# Minibinder design review: FAD/FMN-containing dehydrogenase

The target is an FAD/FMN-containing dehydrogenase from Piscirickettsiaceae.

Target sequence: MVFKKLMYATLLSGAVLFSQTAIADALQLKPQSFETQFDQTLSLDAQTQWVIFSTTKDGGNWVKETFAKLEFNEATLDSKHLLYVADIHKMPSFISKMFAIPKMRDYGFPIALDKEGEGTQDWPTQENAVNVYQLNQLEVVKTLHFANQADLENFLKGI

Starting minibinder: SEAQRSLRRFNLISHDFLTGPEFAEIRRALEYAIRVVDNAEGEEDEEAVEKAKNRVIDLLFEEFY

Here is the predicted structure of the unmutated complex.
Amino acid sequence: MVFKKLMYATLLSGAVLFSQTAIADALQLKPQSFETQFDQTLSLDAQTQWVIFSTTKDGGNWVKETFAKLEFNEATLDSKHLLYVADIHKMPSFISKMFAIPKMRDYGFPIALDKEGEGTQDWPTQENAVNVYQLNQLEVVKTLHFANQADLENFLKGI
Amino acid sequence: SEAQRSLRRFNLISHDFLTGPEFAEIRRALEYAIRVVDNAEGEEDEEAVEKAKNRVIDLLFEEFY
């Protein structure tokens, strides 16, 4: 009885400790280009310092609300060498073309769109989070996952 | 308007694509948005138009994103 209760407490503590830390990955991201909702090209290249990556509606909303609150625009993203990538491949192309992409044009910042899911399929991803990668010459030196908007905001204020 | 044309074109396509009961809320939101857009009388109705369109978009994102 007591032994089983101690084991459960230990497991719960362990799970909390791993939610906020990422050891630097040896992963190298492939250089590539994305079209934005403005039909412009953004590149993931050796100068990219930060990647924000969303794969869900909630993640995309947290990024949008955070960027609006912190007044991140194209010039802000350029000066920080920050690329925001959204994987929208699950959305049928006629829906994305008629609704999603036109709606994203109302946002005050460009989104690099992975429309087919192939460019980002190997990225270290937690589906219920906004993923953030710190890069050095395309090497992932830090991976972070934010499961809520407030934690994403606090992080992005520091960069 | 372009919004009326886009919503009406999507409504036609949705009859072949979004036919299951799991899409009923999307179909209802689309029908409502078309009524709101069709009845809009200038800028004083702009908030209602935007809200109705955004509801359709939110449901599409929830389903397909």

All structures and outcomes here are computed predictions, untested by experiment.

## F64L

F64L, in binder helix 3, is predicted to diminish binding relative to the starting design, which is the reference until a variant improves on it. Binder F64 rests against target M91, P92 and I95 and shares a backbone hydrogen bond with M91. With leucine, the binder has no reliable placement. Leucine offers the same backbone groups, so the missing aromatic ring is the likelier cause.

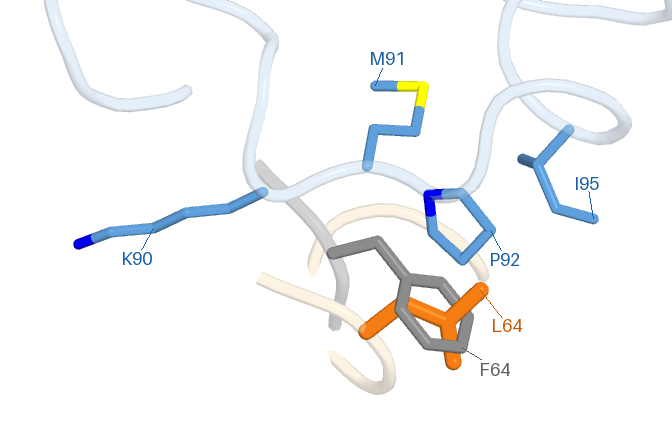
F64L beside target K90, M91, P92 and I95, with the old side chain gray, the new one orange and target residues blue. Each close-up shows one of several predicted models, with close polar atoms joined by dashes; only those that persist from model to model count as bonds in the text.

## F64I

F64I is also predicted to diminish binding. It replaces the same ring over target M91, P92 and I95, and the binder's position becomes uncertain. Both aliphatic replacements fall short, suggesting that size or flatness matters here beyond hydrophobicity. F64 stays.

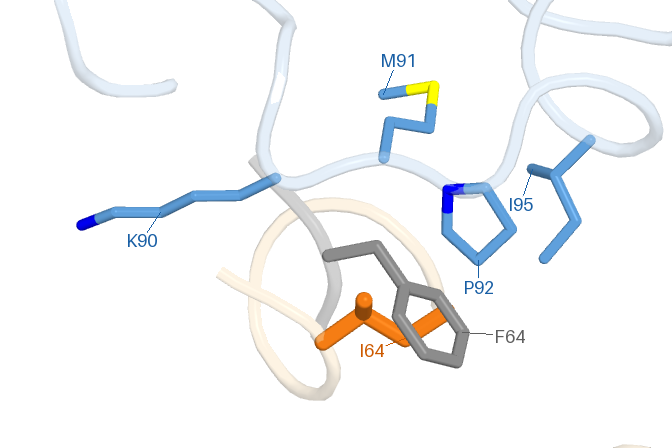
F64I, overlaid on the reference pose, near target K90, M91, P92 and I95.

## D58S

The helix 3 mutation D58S is predicted to diminish binding and is dropped. Binder D58 only grazes target K57, yet the serine variant cannot be placed with confidence. A negative charge near that lysine may help even without close contact.

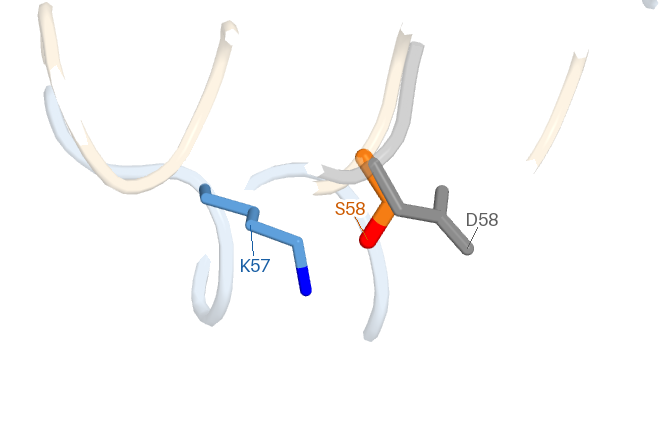
D58S, superimposed on the reference pose, with target K57.

## N54D

Predicted binding diminishes with N54D, also in helix 3. Binder N54 hydrogen-bonds to target K103. Aspartate might seem a natural partner for lysine, but the variant yields no dependable complex. The neutral amide may suit these surroundings better, and it is retained.

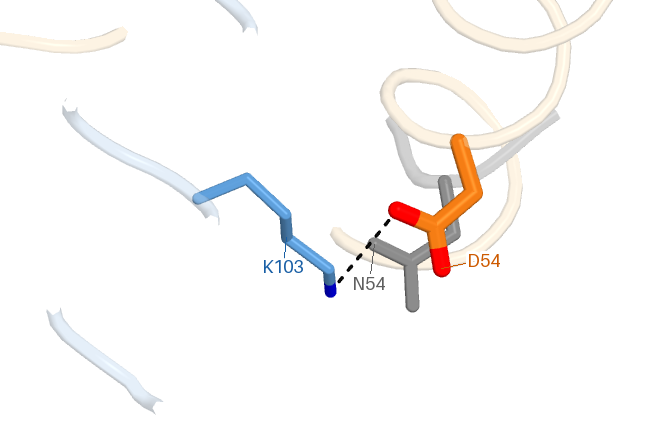
N54D next to target K103.

## E50Q

E50Q, earlier in helix 3, is predicted to diminish binding, so the reference stands. Binder E50 has no persistent contact with the target, yet neutralizing it leaves the binding mode unresolved. The contacts do not explain this result.

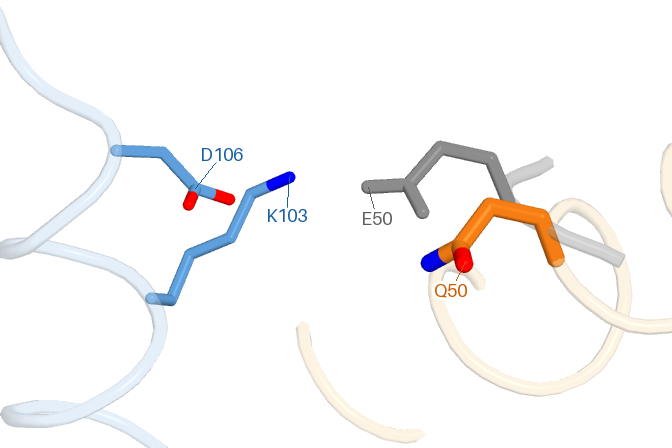
E50Q with target K103 and D106.

## L60H

With L60H in helix 3, binding is predicted to diminish. Binder L60 lies against target I95 and F99, whereas the histidine variant has no trustworthy pose. A polar ring is probably a poor match for these hydrophobic side chains. Leucine stays.

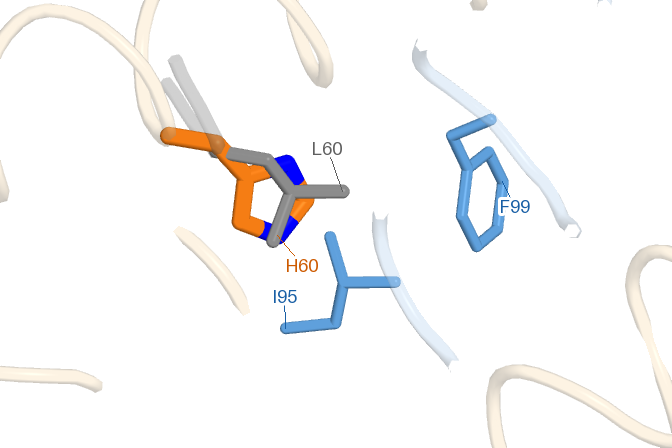
L60H, laid over the reference pose, beside target I95 and F99.

## N11L

N11L, in helix 1, is predicted to boost binding greatly. Binder N11 has no lasting target contact, while leucine reaches target F99. Covering more of that aromatic ring with a nonpolar side chain plausibly accounts for the gain.

The improvement comes despite losses elsewhere: binder F10 separates from target F94, binder F64 from target I95, and binder Y65 from target M91. This variant becomes the reference.

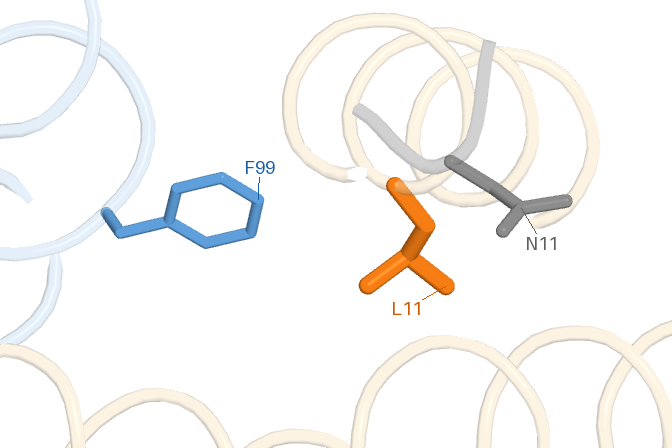
N11L alongside target F99.

## S14V

Adding S14V, one turn along helix 1, gives a large predicted boost to binding. Binder S14 only brushes target F94, I95 and F99, whereas valine settles against I95 and F99. Its neighbors gain contacts too: binder L7 with target F99, binder I13 with target M98, and binder F17 with target I95.

Exchanging a small polar side chain for a branched hydrophobic one appears to seat the helix better along this patch. The reference now carries N11L and S14V.

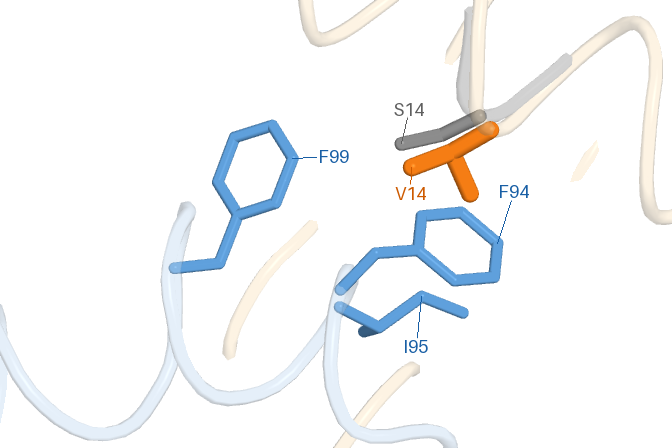
S14V with target F94, I95 and F99.

## D58L

D58L, in helix 3, is predicted to diminish binding sharply and is discarded. In the current reference, binder D58 forms a salt bridge with target K57. Leucine cannot make that pairing, and no convincing complex emerges. Serine and leucine both remove the charge and both fare worse, which points to the carboxylate as the useful feature.

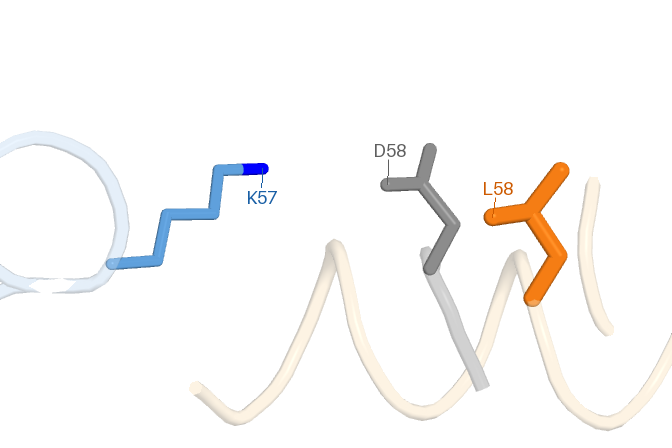
D58L near target K57.

## V14A

Trimming the helix 1 valine through V14A diminishes predicted binding. Alanine still touches target F99 but no longer reaches I95. Binder L7 also loses target F99, and binder F17 loses target I95, contacts that arrived with valine. Alongside the serine result, this suggests that the position needs enough nonpolar bulk to span both target residues. V14 is kept.

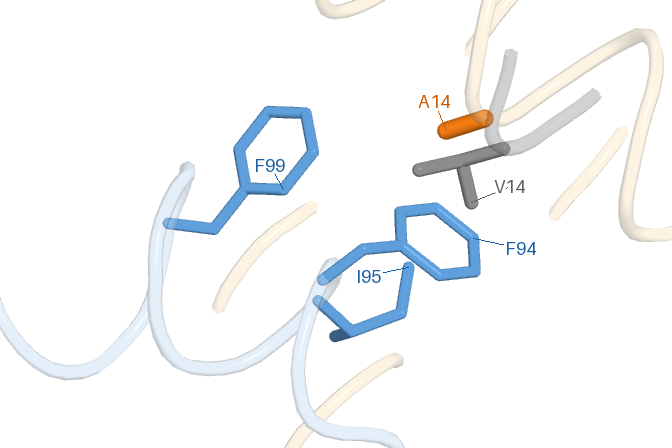
V14A beside target F94, I95 and F99.

## F17Y

F17Y, in helix 1, leaves predicted binding essentially unchanged. Either ring lies against target P92, F94 and I95, so the added hydroxyl seems to be accommodated without contributing. The reference keeps F17.

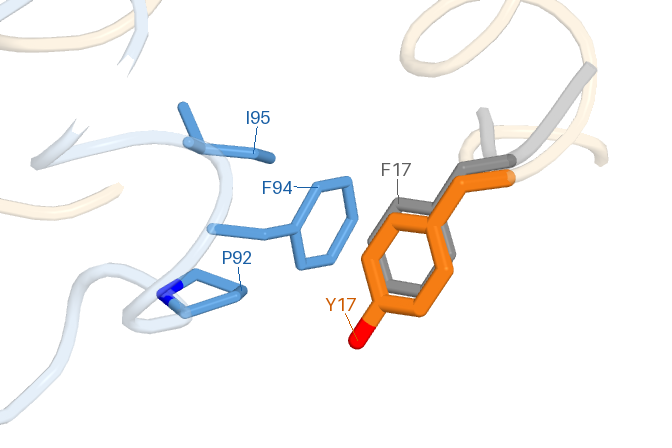
F17Y with target P92, F94 and I95.

## L7M

L7M, early in helix 1, is predicted to diminish binding. Binder L7 touches target F99, while methionine maintains no contact with the target. Both are hydrophobic, so the branched, less flexible leucine may simply hold its place against the ring better. L7 remains.

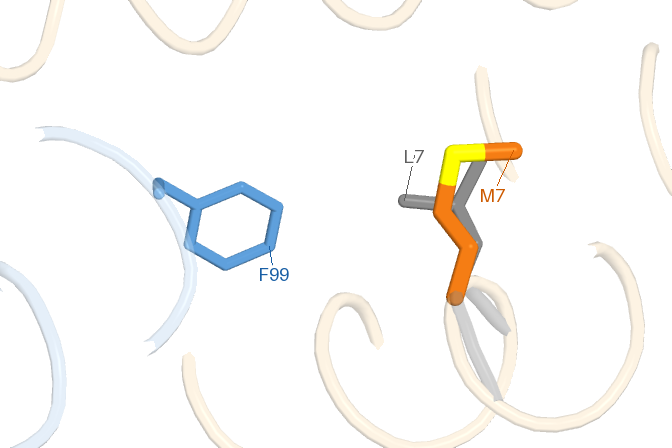
L7M near target F99.

## F10R

The helix 1 mutation F10R is predicted to boost binding. In the reference, binder F10 sits against target M98 and F99. Arginine preserves both contacts and adds a hydrogen bond to the M98 backbone.

Its long aliphatic stem can cover nonpolar surface while its charged tip donates hydrogen bonds, a combination that probably explains the gain. F10R joins N11L and S14V in the reference.

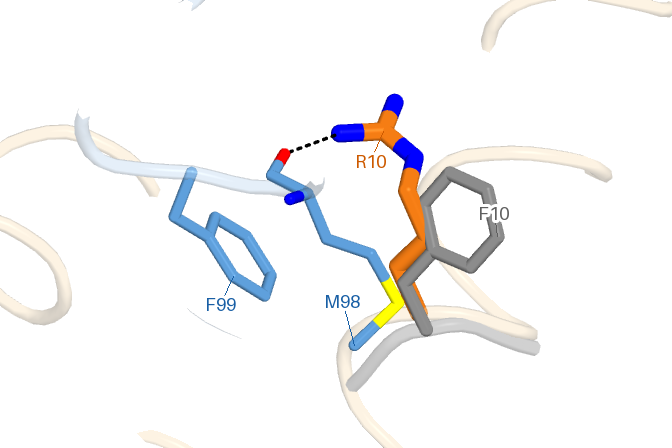
F10R beside target M98 and F99.

## I13L

Predicted binding holds about level with I13L in helix 1. Binder I13 contacts target F94 and M98, while leucine retains only M98. The F94 contact therefore looks dispensable from this position, perhaps because binder F17 also covers that ring. The mutation is not carried forward.

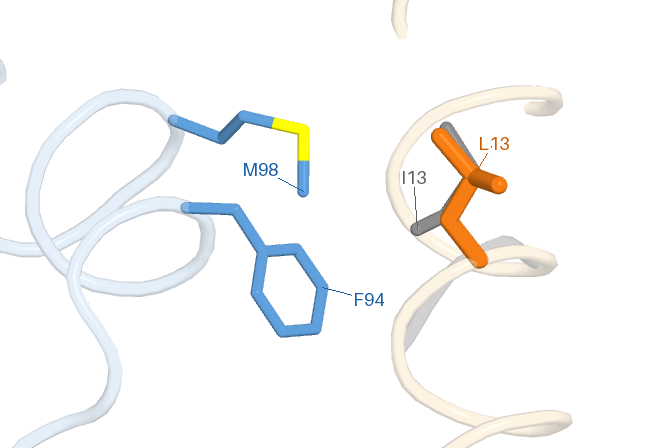
I13L with target F94 and M98.

## L60Y

L60Y, in helix 3, is predicted to diminish binding severely and is rejected. Binder L60 fits against target I95 and F99, but with tyrosine the binder finds no credible placement. Like histidine, tyrosine brings a rigid ring and a polar group. Shape, polarity or both could be responsible.

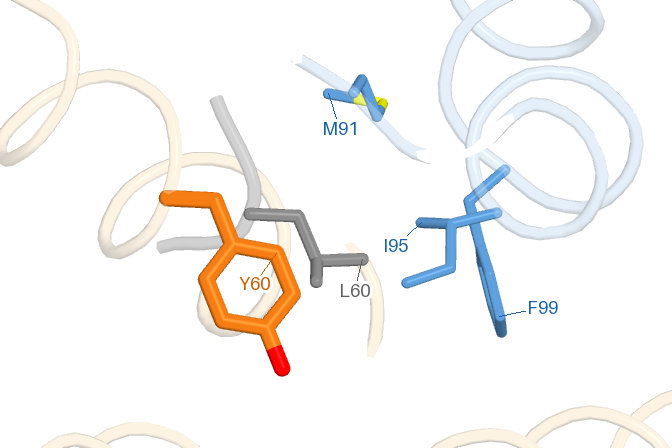
L60Y, overlaid on the reference pose, with target M91, I95 and F99.

## F17Y with R10 present

Repeated on the reference that includes F10R, F17Y again makes little difference to predicted binding. Tyrosine keeps the contacts that phenylalanine makes with target P92, F94 and I95, suggesting that either aromatic residue serves here. F17 stays.

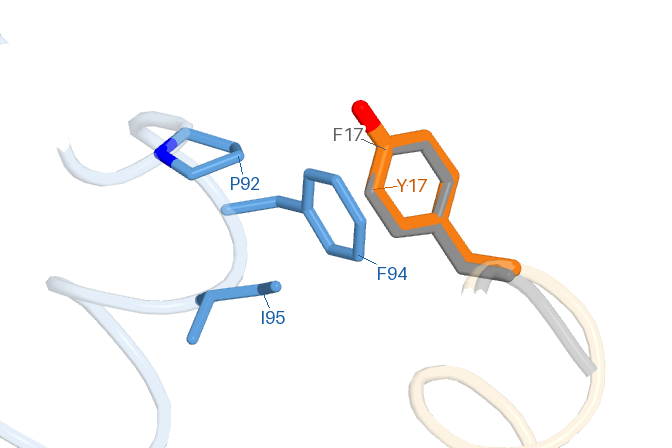
F17Y alongside target P92, F94 and I95.

## The design with F10R, N11L and S14V

The best design combines F10R, N11L and S14V, all in helix 1. It is predicted to bind far better than the starting design, and its interface is modelled with confidence.

Final sequence: SEAQRSLRRRLLIVHDFLTGPEFAEIRRALEYAIRVVDNAEGEEDEEAVEKAKNRVIDLLFEEFY

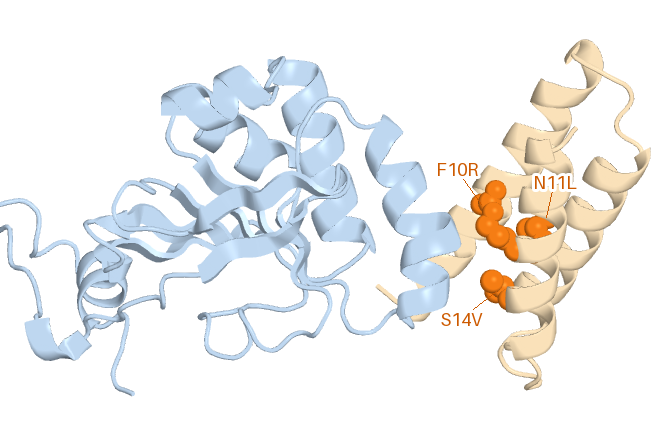
The whole final complex, with the target pale blue, the binder pale orange and the side chains changed by F10R, N11L and S14V as orange spheres.

## What the target wants from a binder

The predictions favor close nonpolar coverage of target F94, I95, M98 and especially F99. On binder helix 1, the largest gains come from leucine at 11 and valine at 14. Leucine at 7 also meets target F99, and arginine at 10 combines side-chain contact with a hydrogen bond to the target M98 backbone. Binder position 13 accepts isoleucine or leucine, and 17 accepts phenylalanine or tyrosine.

On helix 3, they favor the starting residues: binder L60 against target I95 and F99, binder F64 over target M91 and P92, the binder N54 amide at target K103, and acidic binder D58 near target K57. Binder E50 is preferred to glutamine for unclear reasons, even though it lies near the like-charged target D106 in the final model.

Binder I57, F61 and Y65 also form part of the interface, though no variant tests them. I57 meets target F99 and K103, and F61 meets target K57, M91, A100 and M104. Y65 hydrogen-bonds to target S54 and rests against target T55, T56, K57 and I88.

The predictions argue against asparagine at binder position 11, small side chains at 14, methionine at 7, aspartate at 54, loss of the charge at 58, polar rings at 60, and leucine or isoleucine at 64.